# Shaping a minibinder against an AAA family ATPase

The target is an AAA family ATPase from Erysipelotrichaceae.

Target sequence: MKKLILINGTMGAGKSTLCKALNKRLPHSVWLDGDWCWMADPFVVNEDTKAMVLDNITYLLNNFISQKDYEHIIFCWVMDEAAIINEVISRIHKPVDIYTITLRLNNETLTKHLQHDIDTGKRHASCIAQSLARQQKYECMDTIKVDIDDKTIEDILDEIEEIIKGE

Starting binder: SPPPDELSPARLSELSEAMQIDYQRMLRRLAREGSGEDSLARYHRSFAEMLREFARAHGLSESQLEQVHAKFEEDMSWTDGPPN

This is the structural model for those sequences.
């Protein structure tokens, strides 16, 4: 059975960095970042653009699952509302094992990650307050929590591989 | 009819889009001014100022501004933030 690995977490949790590394580690894998579907100018979020982005994301995910060359489909997105996760899952129409993984970190680690991104020009300082406010929304979600505090990326990858092998 | 302070869903959507524009302008201004050790405090002051200016420019009551702010936050939950 193919595996769909959904990874959520607040901005600065390291979703893209982790998924890039996971894509290199897992054989026959493909990766989609949901924010690639928001690379538009003007940037506008409304009911029509939400529908568009959701349609595009799920179209891509179903095509990846259908492609015979891929066994691991990796998707990362902020998904800070359970309703968003559920909407994505409800639109998967192919047989696949689904893993929902939340990257969890304490406020100190998150602030350090975001400050580093700010210092290197990747993010604006405004993101720290937003990211911290989102962090609490993930606690009640029915997801597998992976703590990233004081772990190497290799440790985190090993943990994810154990989760998806353990079924 | 709805209470005078309750905004329709269509009006909330329009105002959220306008707030997204003002927010992106605020972020670009903060980026040009550079960061400092008080960057978080500067963000909070700028955001509060943006909300006040937004309410004045659109003739919104305090209750209406709260409705638009809540809608804006809900809309922005669909992404990590505007692309740079």
């Amino acid at each position: 059975m193919k595996k769909l690995i959904l990874i959520n977490g607040t901005m600065g949790a390291g979703k893209s960095t982790l998924c890039k590394a996971l894509n290199k580690r897992l054989p026959h894998s493909v990766w989609l970042d949901g924010d690639w579907c928001w690379m538009a100018d003007p940037f506008v979020v409304n009911e029509d653009t939400k529908a568009m982005v959701l349609d595009n994301i799920t179209y891509l995910l179903n095509n990846f699952i259908s492609q015979k060359d891929y066994e691991h489909i990796i998707f990362c997105w902020v998904m800070d509302e359970a309703a968003i996760i559920n909407e994505v899952i409800s639109r998967i129409h192919k047989p696949v094992d689904i893993y929902t993984i939340t990257l969890r970190l304490n406020n100190e680690t998150l602030t350090k990650h975001l400050q580093h991104d700010i210092d290197t020009g990747k993010r604006h300082a405004s993101c720290i307050a937003q990211s911290l406010a989102r962090q609490q929304k993930y606690e009640c979600m029915d997801t597998i929590k992976v703590d990233i505090d004081d772990k190497t990326i290799e440790d985190i990858l090993d943990e994810i591989e154990e989760i998806i092998k353990g079924e | 009819s709805p209470p005078p302070d309750e905004l329709s869903p269509a009006r909330l959507s329009e105002l959220s889009e306008a707030m997204q524009i003002d927010y992106q302008r605020m972020l670009r201004r903060l980026a040009r001014e550079g960061s400092g050790e008080d960057s978080l405090a500067r963000y909070h002051r700028s955001f509060a100022e943006m909300l006040r200016e937004f309410a004045r420019a659109h003739g919104l009551s305090e209750s209406q501004l709260e409705q638009v702010h809540a809608k804006f936050e809900e809309d922005m939950s669909w992404t990590d933030g505007p692309p740079n």

Structures and outcomes are computed, not measured, with each swap's effect inferred from how favorable the predicted interface looks.

## The binder's helices

Q: The starting binder is the first template, the design to beat. What happens on swapping its glutamate 73 to aspartate?

A: The design ranks about the same, so the template stays. This swap in helix 3 shortens the side chain but keeps its charge, and neither version makes steady contact with the target.

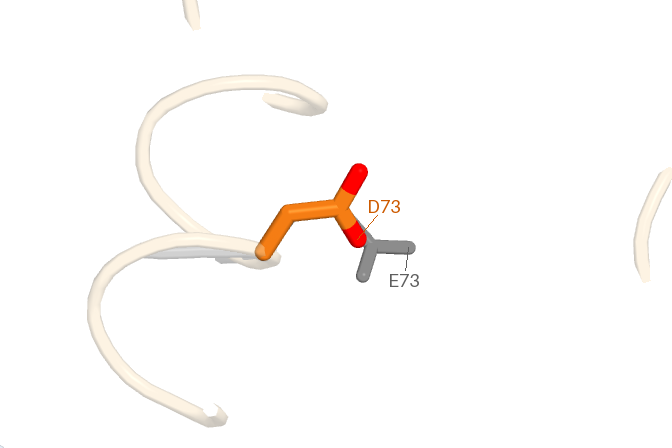
Glutamate 73 to aspartate, old side chain gray and new orange; target residues, blue when shown, are too distant to draw. Each close-up shows one of several predicted models, with close polar atoms joined by dashes; the text counts only contacts that most of the models share.

Q: What about glutamine 24 to asparagine, in helix 1?

A: It ranks lower and is dropped. Gln24 lies against target Phe43 and hydrogen-bonds to its backbone. Asn24 has the same amide on a shorter arm and apparently cannot reach. Binder Tyr23 also loses its hydrogen bond to target Gln130.

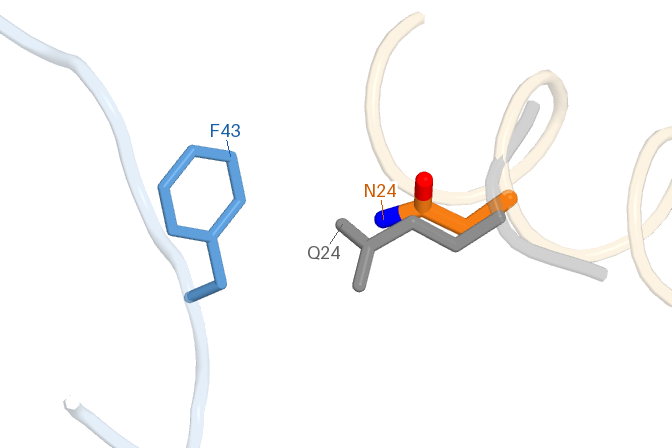
Glutamine 24 to asparagine, beside target Phe43.

Q: How do glutamate 17 to phenylalanine, alanine 31 to phenylalanine and glutamate 74 to aspartate fare together?

A: This design ranks far lower and cannot be placed reliably on the target. In the template's helix 1, Glu17 touches target Val44 and hydrogen-bonds to Asn46, while the backbone of binder Ala31 bonds to target His124. Glu74, in helix 3, has no steady partner. Bulky rings may fit poorly along helix 1, but no single swap can be blamed.

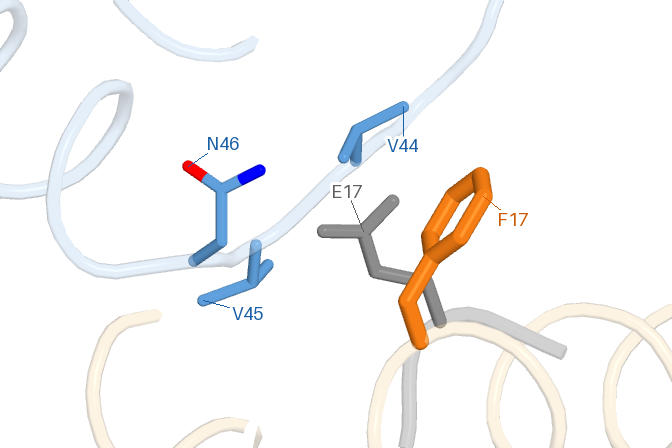
Glutamate 17 to phenylalanine, with target Val44, Val45 and Asn46.

Q: What does serine 77 to proline do in helix 3?

A: The result ranks far lower, with no trustworthy arrangement of the complex. Ser77 only grazes the target, around Ile84 and Arg134. Proline lacks the backbone hydrogen that a helix uses for bonding, so it may distort the stretch carrying binder Trp78.

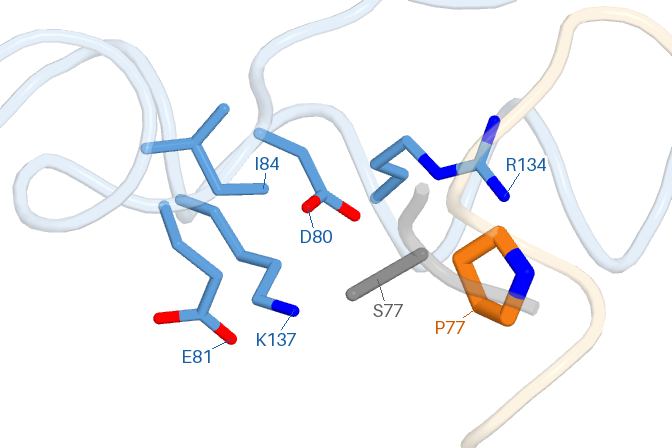
Serine 77 to proline, near target Asp80, Glu81, Ile84, Arg134 and Lys137.

Q: What if a round combines glutamate 17 to glutamine, alanine 31 to glycine and lysine 71 to tyrosine?

A: The combination ranks lower. Gln17 preserves the contacts with target Val44 and Asn46, but Gly31 loses the hydrogen bond to target His124. In helix 3, Tyr71 cannot replace the lysine's salt bridge to target Glu47, and binder Asp80 switches its salt bridge from target Arg134 to Arg123. The lost charge pair or glycine's flexibility could be responsible.

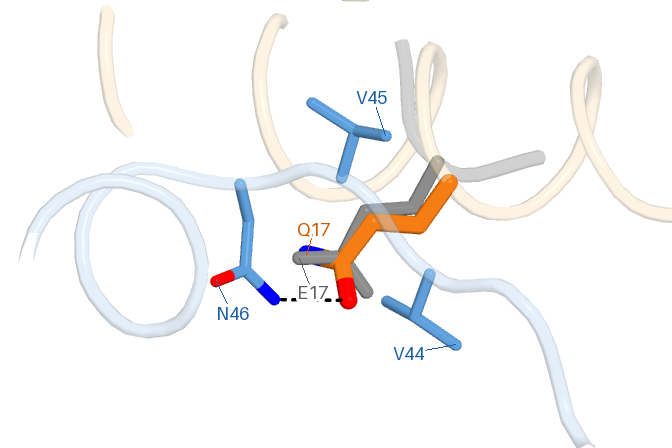
Glutamate 17 to glutamine, with target Val44, Val45 and Asn46.

Q: And methionine 26 to isoleucine, alanine 31 to arginine and glutamate 73 to aspartate?

A: This design ranks higher and becomes the template, carrying all three swaps forward. The contacts do not explain why. Positions 26, in helix 1, and 73 have no steady partner before or after, and Arg31 merely brushes target His124, where alanine made a backbone hydrogen bond. Binder Leu40 and Asp75 even lose their packing against target Ala129 and Lys50, respectively.

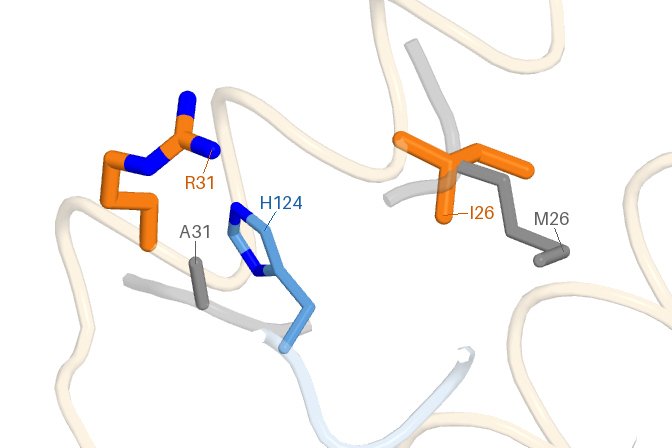
Alanine 31 to arginine and methionine 26 to isoleucine, with target His124.

Q: In helix 2, what comes of histidine 44 to glutamate?

A: The swap ranks higher and joins the template. His44 skims target Ala129, and Glu44 similarly skims target Ile128. Next door, binder Tyr43 gains a hydrogen bond to the backbone of target Ser126, while binder Asp80 loses its salt bridge to target Arg134. The benefit may be indirect, through the way helix 2 sits.

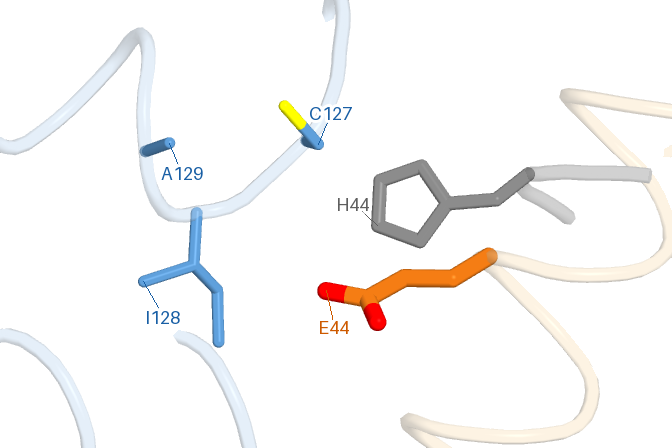
Histidine 44 to glutamate, near target Cys127, Ile128 and Ala129.

Q: Further along helix 2, how does glutamate 53 to aspartate compare?

A: It comes out about level and is not kept. Neither acid engages the target, although the backbone of binder Pro82 picks up a hydrogen bond to target Arg123.

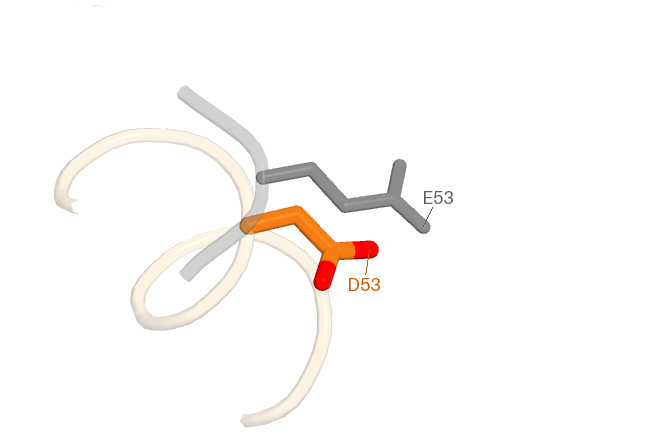
Glutamate 53 to aspartate, with no target residue near enough to draw.

Q: What if glutamate 53 to aspartate comes with alanine 57 to lysine and glutamate 66 to methionine?

A: The ranking is essentially unchanged, and the template stays. These positions in helices 2 and 3 lack steady target contacts in either form, which may explain their tolerance. Binder Leu40 now meets target Gln115, and binder His69 bonds to target Gln130, without evident benefit.

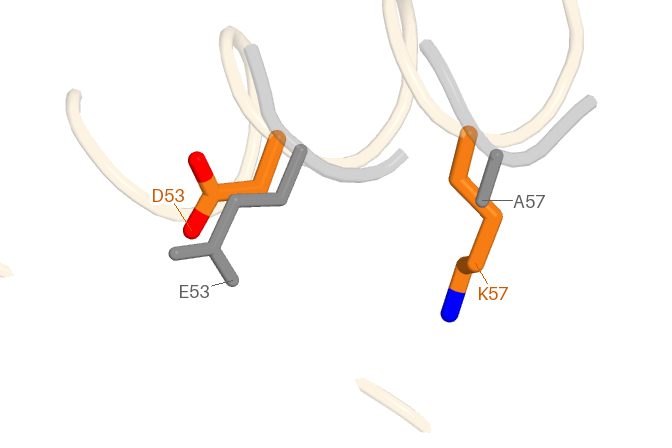
Glutamate 53 to aspartate and alanine 57 to lysine, with no target residue in drawing range.

Q: What follows from serine 1 to glycine, glutamine 24 to asparagine and alanine 41 to glutamate?

A: Together they rank far lower. Position 1, at the chain's tip, and position 41, in helix 2, have no steady partner either way. Asn24 again loses glutamine's hold on target Phe43, and binder Tyr43 loses its bond to target Ser126. Asn24 is the likeliest cause, having ranked lower alone, though its companions may contribute.

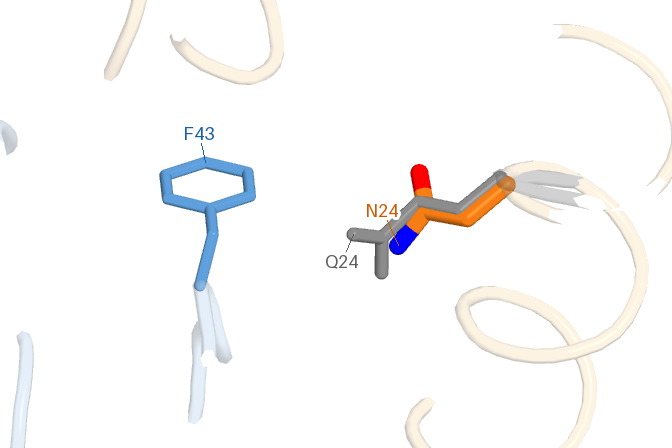
Glutamine 24 to asparagine beside target Phe43, with the old binder overlaid on the new pose.

## The end loops and the adjoining helices

Q: In the binder's tail loop, what is the effect of proline 82 to lysine?

A: The design ranks lower. Pro82 rests on target Phe43, whereas Lys82 forms a salt bridge with target Asp33 and hydrogen bonds with Ser16 and Asp35. It also brings positive charge near target Arg123, and binder Thr79 comes off target Trp38. The new polar contacts seem not to repay the repulsion and lost packing.

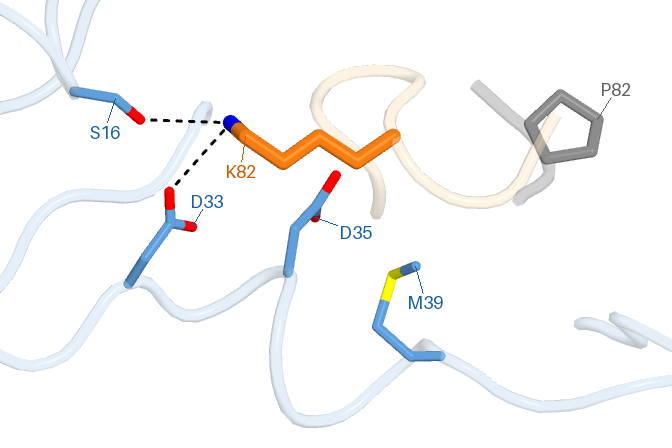
Proline 82 to lysine with target Ser16, Asp33, Asp35 and Met39, the old binder overlaid on the new pose.

Q: How does a round with tryptophan 78 to leucine, threonine 79 to valine and asparagine 84 to histidine turn out?

A: It ranks far lower. At the end of helix 3, Trp78 nestles among target Trp38, Lys50, Leu54, Trp77 and Ile84; the smaller leucine packs against only Lys50. In the tail, Val79 lacks threonine's hydroxyl and loses the hydrogen bond to target Asp35, while position 84 stays marginal. An underfilled pocket plausibly matters, but this round does not isolate it.

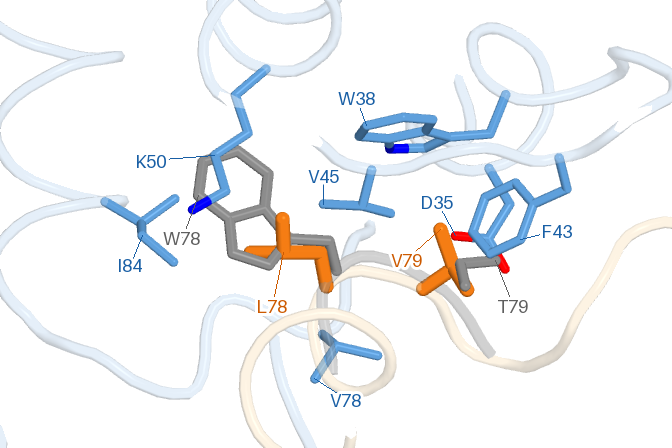
Tryptophan 78 to leucine and threonine 79 to valine, among target residues including Asp35, Trp38, Phe43, Lys50 and Ile84.

Q: What about arginine 31 to alanine, aspartate 73 to leucine and threonine 79 to valine?

A: A lower rank results. In the current template, Arg31 hydrogen-bonds to the backbone of target Gly121, binder Asp73 to target Gln130, and binder Thr79 to target Asp35. The nonpolar replacements lose these bonds, although Val79 still lies against target Trp38 and Phe43 and gains a backbone bond to Arg134. Any of the losses could contribute.

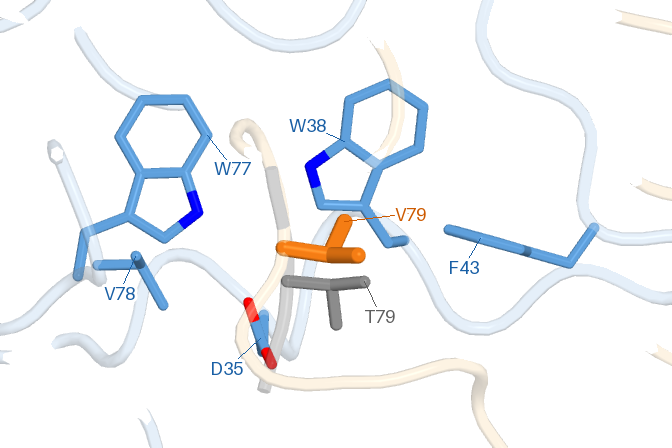
Threonine 79 to valine, with target Asp35, Trp38, Phe43, Trp77 and Val78.

Q: In the binder's opening loop, what does proline 2 to leucine do?

A: The two designs roughly tie, so the template is retained. Neither residue has a lasting contact with the target.

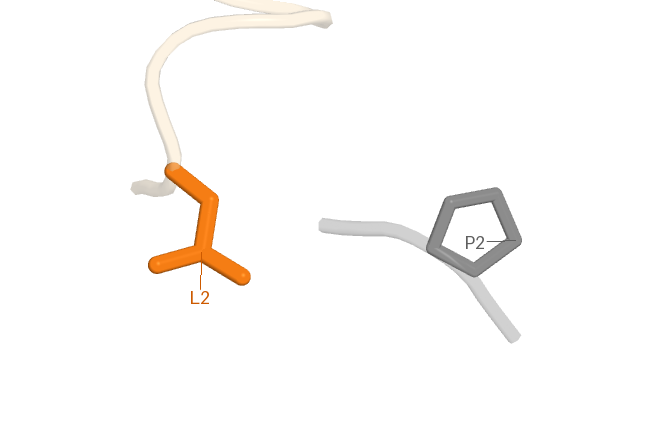
Proline 2 to leucine, the old binder overlaid on the new pose, with no target residue close enough to show.

Q: Where do arginine 31 to glutamate, aspartate 80 to serine and proline 82 to glycine leave the design?

A: Far lower in the ranking. The tail's Asp80 forms a salt bridge with target Lys15 and packs against Met11 and Arg123; serine offers only a hydrogen bond to target Asp35. Binder Gly82 scarcely reaches target Phe43, and binder Glu31 loses the bond to target Gly121. A looser tail is a plausible cause, though the effects cannot be separated.

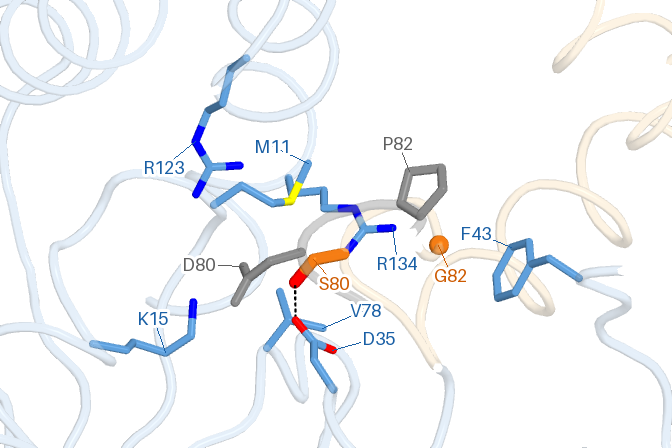
Aspartate 80 to serine and proline 82 to glycine, with target residues including Met11, Lys15, Asp35, Phe43 and Arg123.

Q: In helix 3, how does methionine 76 to glutamate fare?

A: This swap ranks lower. Met76 lays its nonpolar side chain against target Phe43, while Glu76 only brushes that ring and target Arg134. A charged group probably suits the aromatic surface poorly. The bond from binder Tyr43 to target Ser126 also disappears.

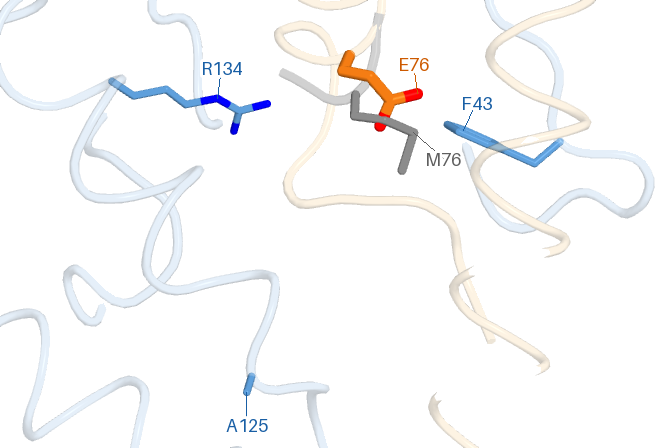
Methionine 76 to glutamate, near target Phe43, Ala125 and Arg134.

Q: What happens with glutamine 24 to leucine, phenylalanine 72 to leucine and proline 83 to tryptophan?

A: The trio ranks far lower. Leu24 cannot reproduce glutamine's hydrogen bond to target Phe43, and the tail's Trp83 loses proline's packing against target Met39 and Phe43. Position 72, in helix 3, has no steady target contact either way, but might support the binder's fold. Weaker coverage of target Phe43 is a likely contributor.

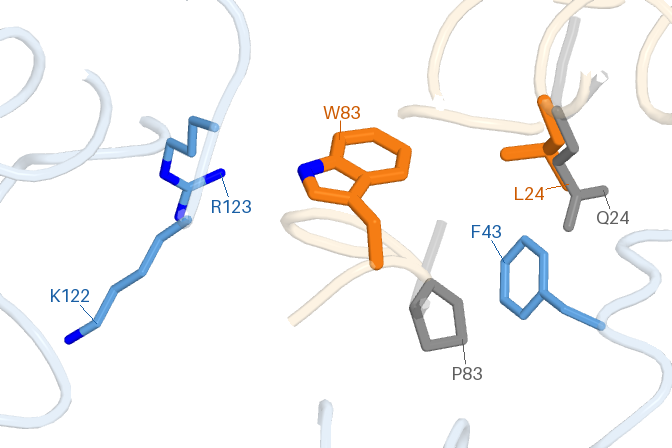
Proline 83 to tryptophan and glutamine 24 to leucine with target Phe43, Lys122 and Arg123, the old binder overlaid on the new pose.

Q: And arginine 31 to threonine, tyrosine 43 to methionine and aspartate 80 to arginine?

A: This round ranks far lower, leaving the template in place. Thr31 hydrogen-bonds to target His124 instead of Gly121. Binder Met43 still touches target Ser126, but loses tyrosine's hydrogen bond there and its packing against Ile118 and His124. Binder Arg80 trades the salt bridge with target Lys15 for one with Asp35 and approaches the positive Arg123. Lost packing and charge repulsion may both count.

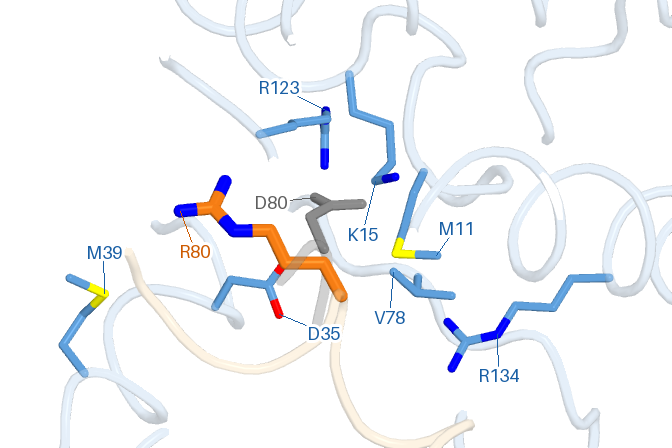
Aspartate 80 to arginine, among target residues including Met11, Lys15, Asp35 and Arg123.

## The interface as a whole

The best design carries methionine 26 to isoleucine, alanine 31 to arginine, histidine 44 to glutamate and glutamate 73 to aspartate. It ranks far higher than the start, and its interface is predicted with confidence.

Best binder: SPPPDELSPARLSELSEAMQIDYQRILRRLRREGSGEDSLARYERSFAEMLREFARAHGLSESQLEQVHAKFDEDMSWTDGPPN

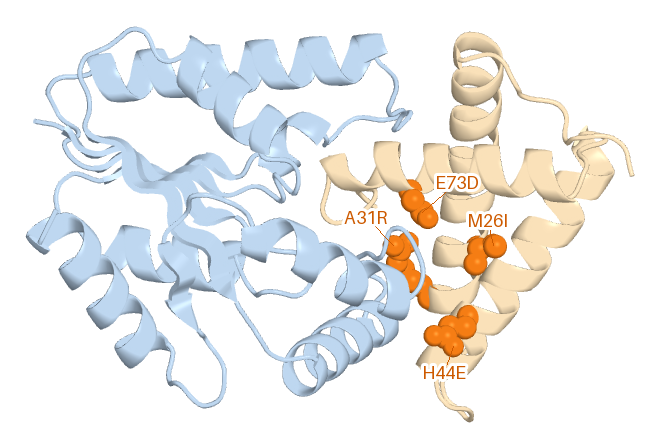
The whole final complex, target pale blue and binder pale orange, with side chains that differ from the start as orange spheres.

The predictions favor a binder that surrounds target Phe43, with glutamine at binder position 24 to reach its backbone and nonpolar Met76, Pro82 and Pro83 to pack against it. Single swaps support positions 24, 76 and 82.

Combined swaps suggest, less firmly, a large aromatic at binder position 78, a hydroxyl at 79 for target Asp35, an acid at 80 for target Lys15, and a positive charge at 71 for target Glu47. They also favor the binder's Tyr43 against target Ile118, His124 and Ser126, and hydrogen-bonding side chains at binder positions 17, 31 and 73. Binder Glu44 helps as a single swap despite little direct contact.

The predictions argue against proline at binder position 77, a shorter amide at 24, and trading the nonpolar packing at 76 or 82 for charge, even when new polar contacts appear.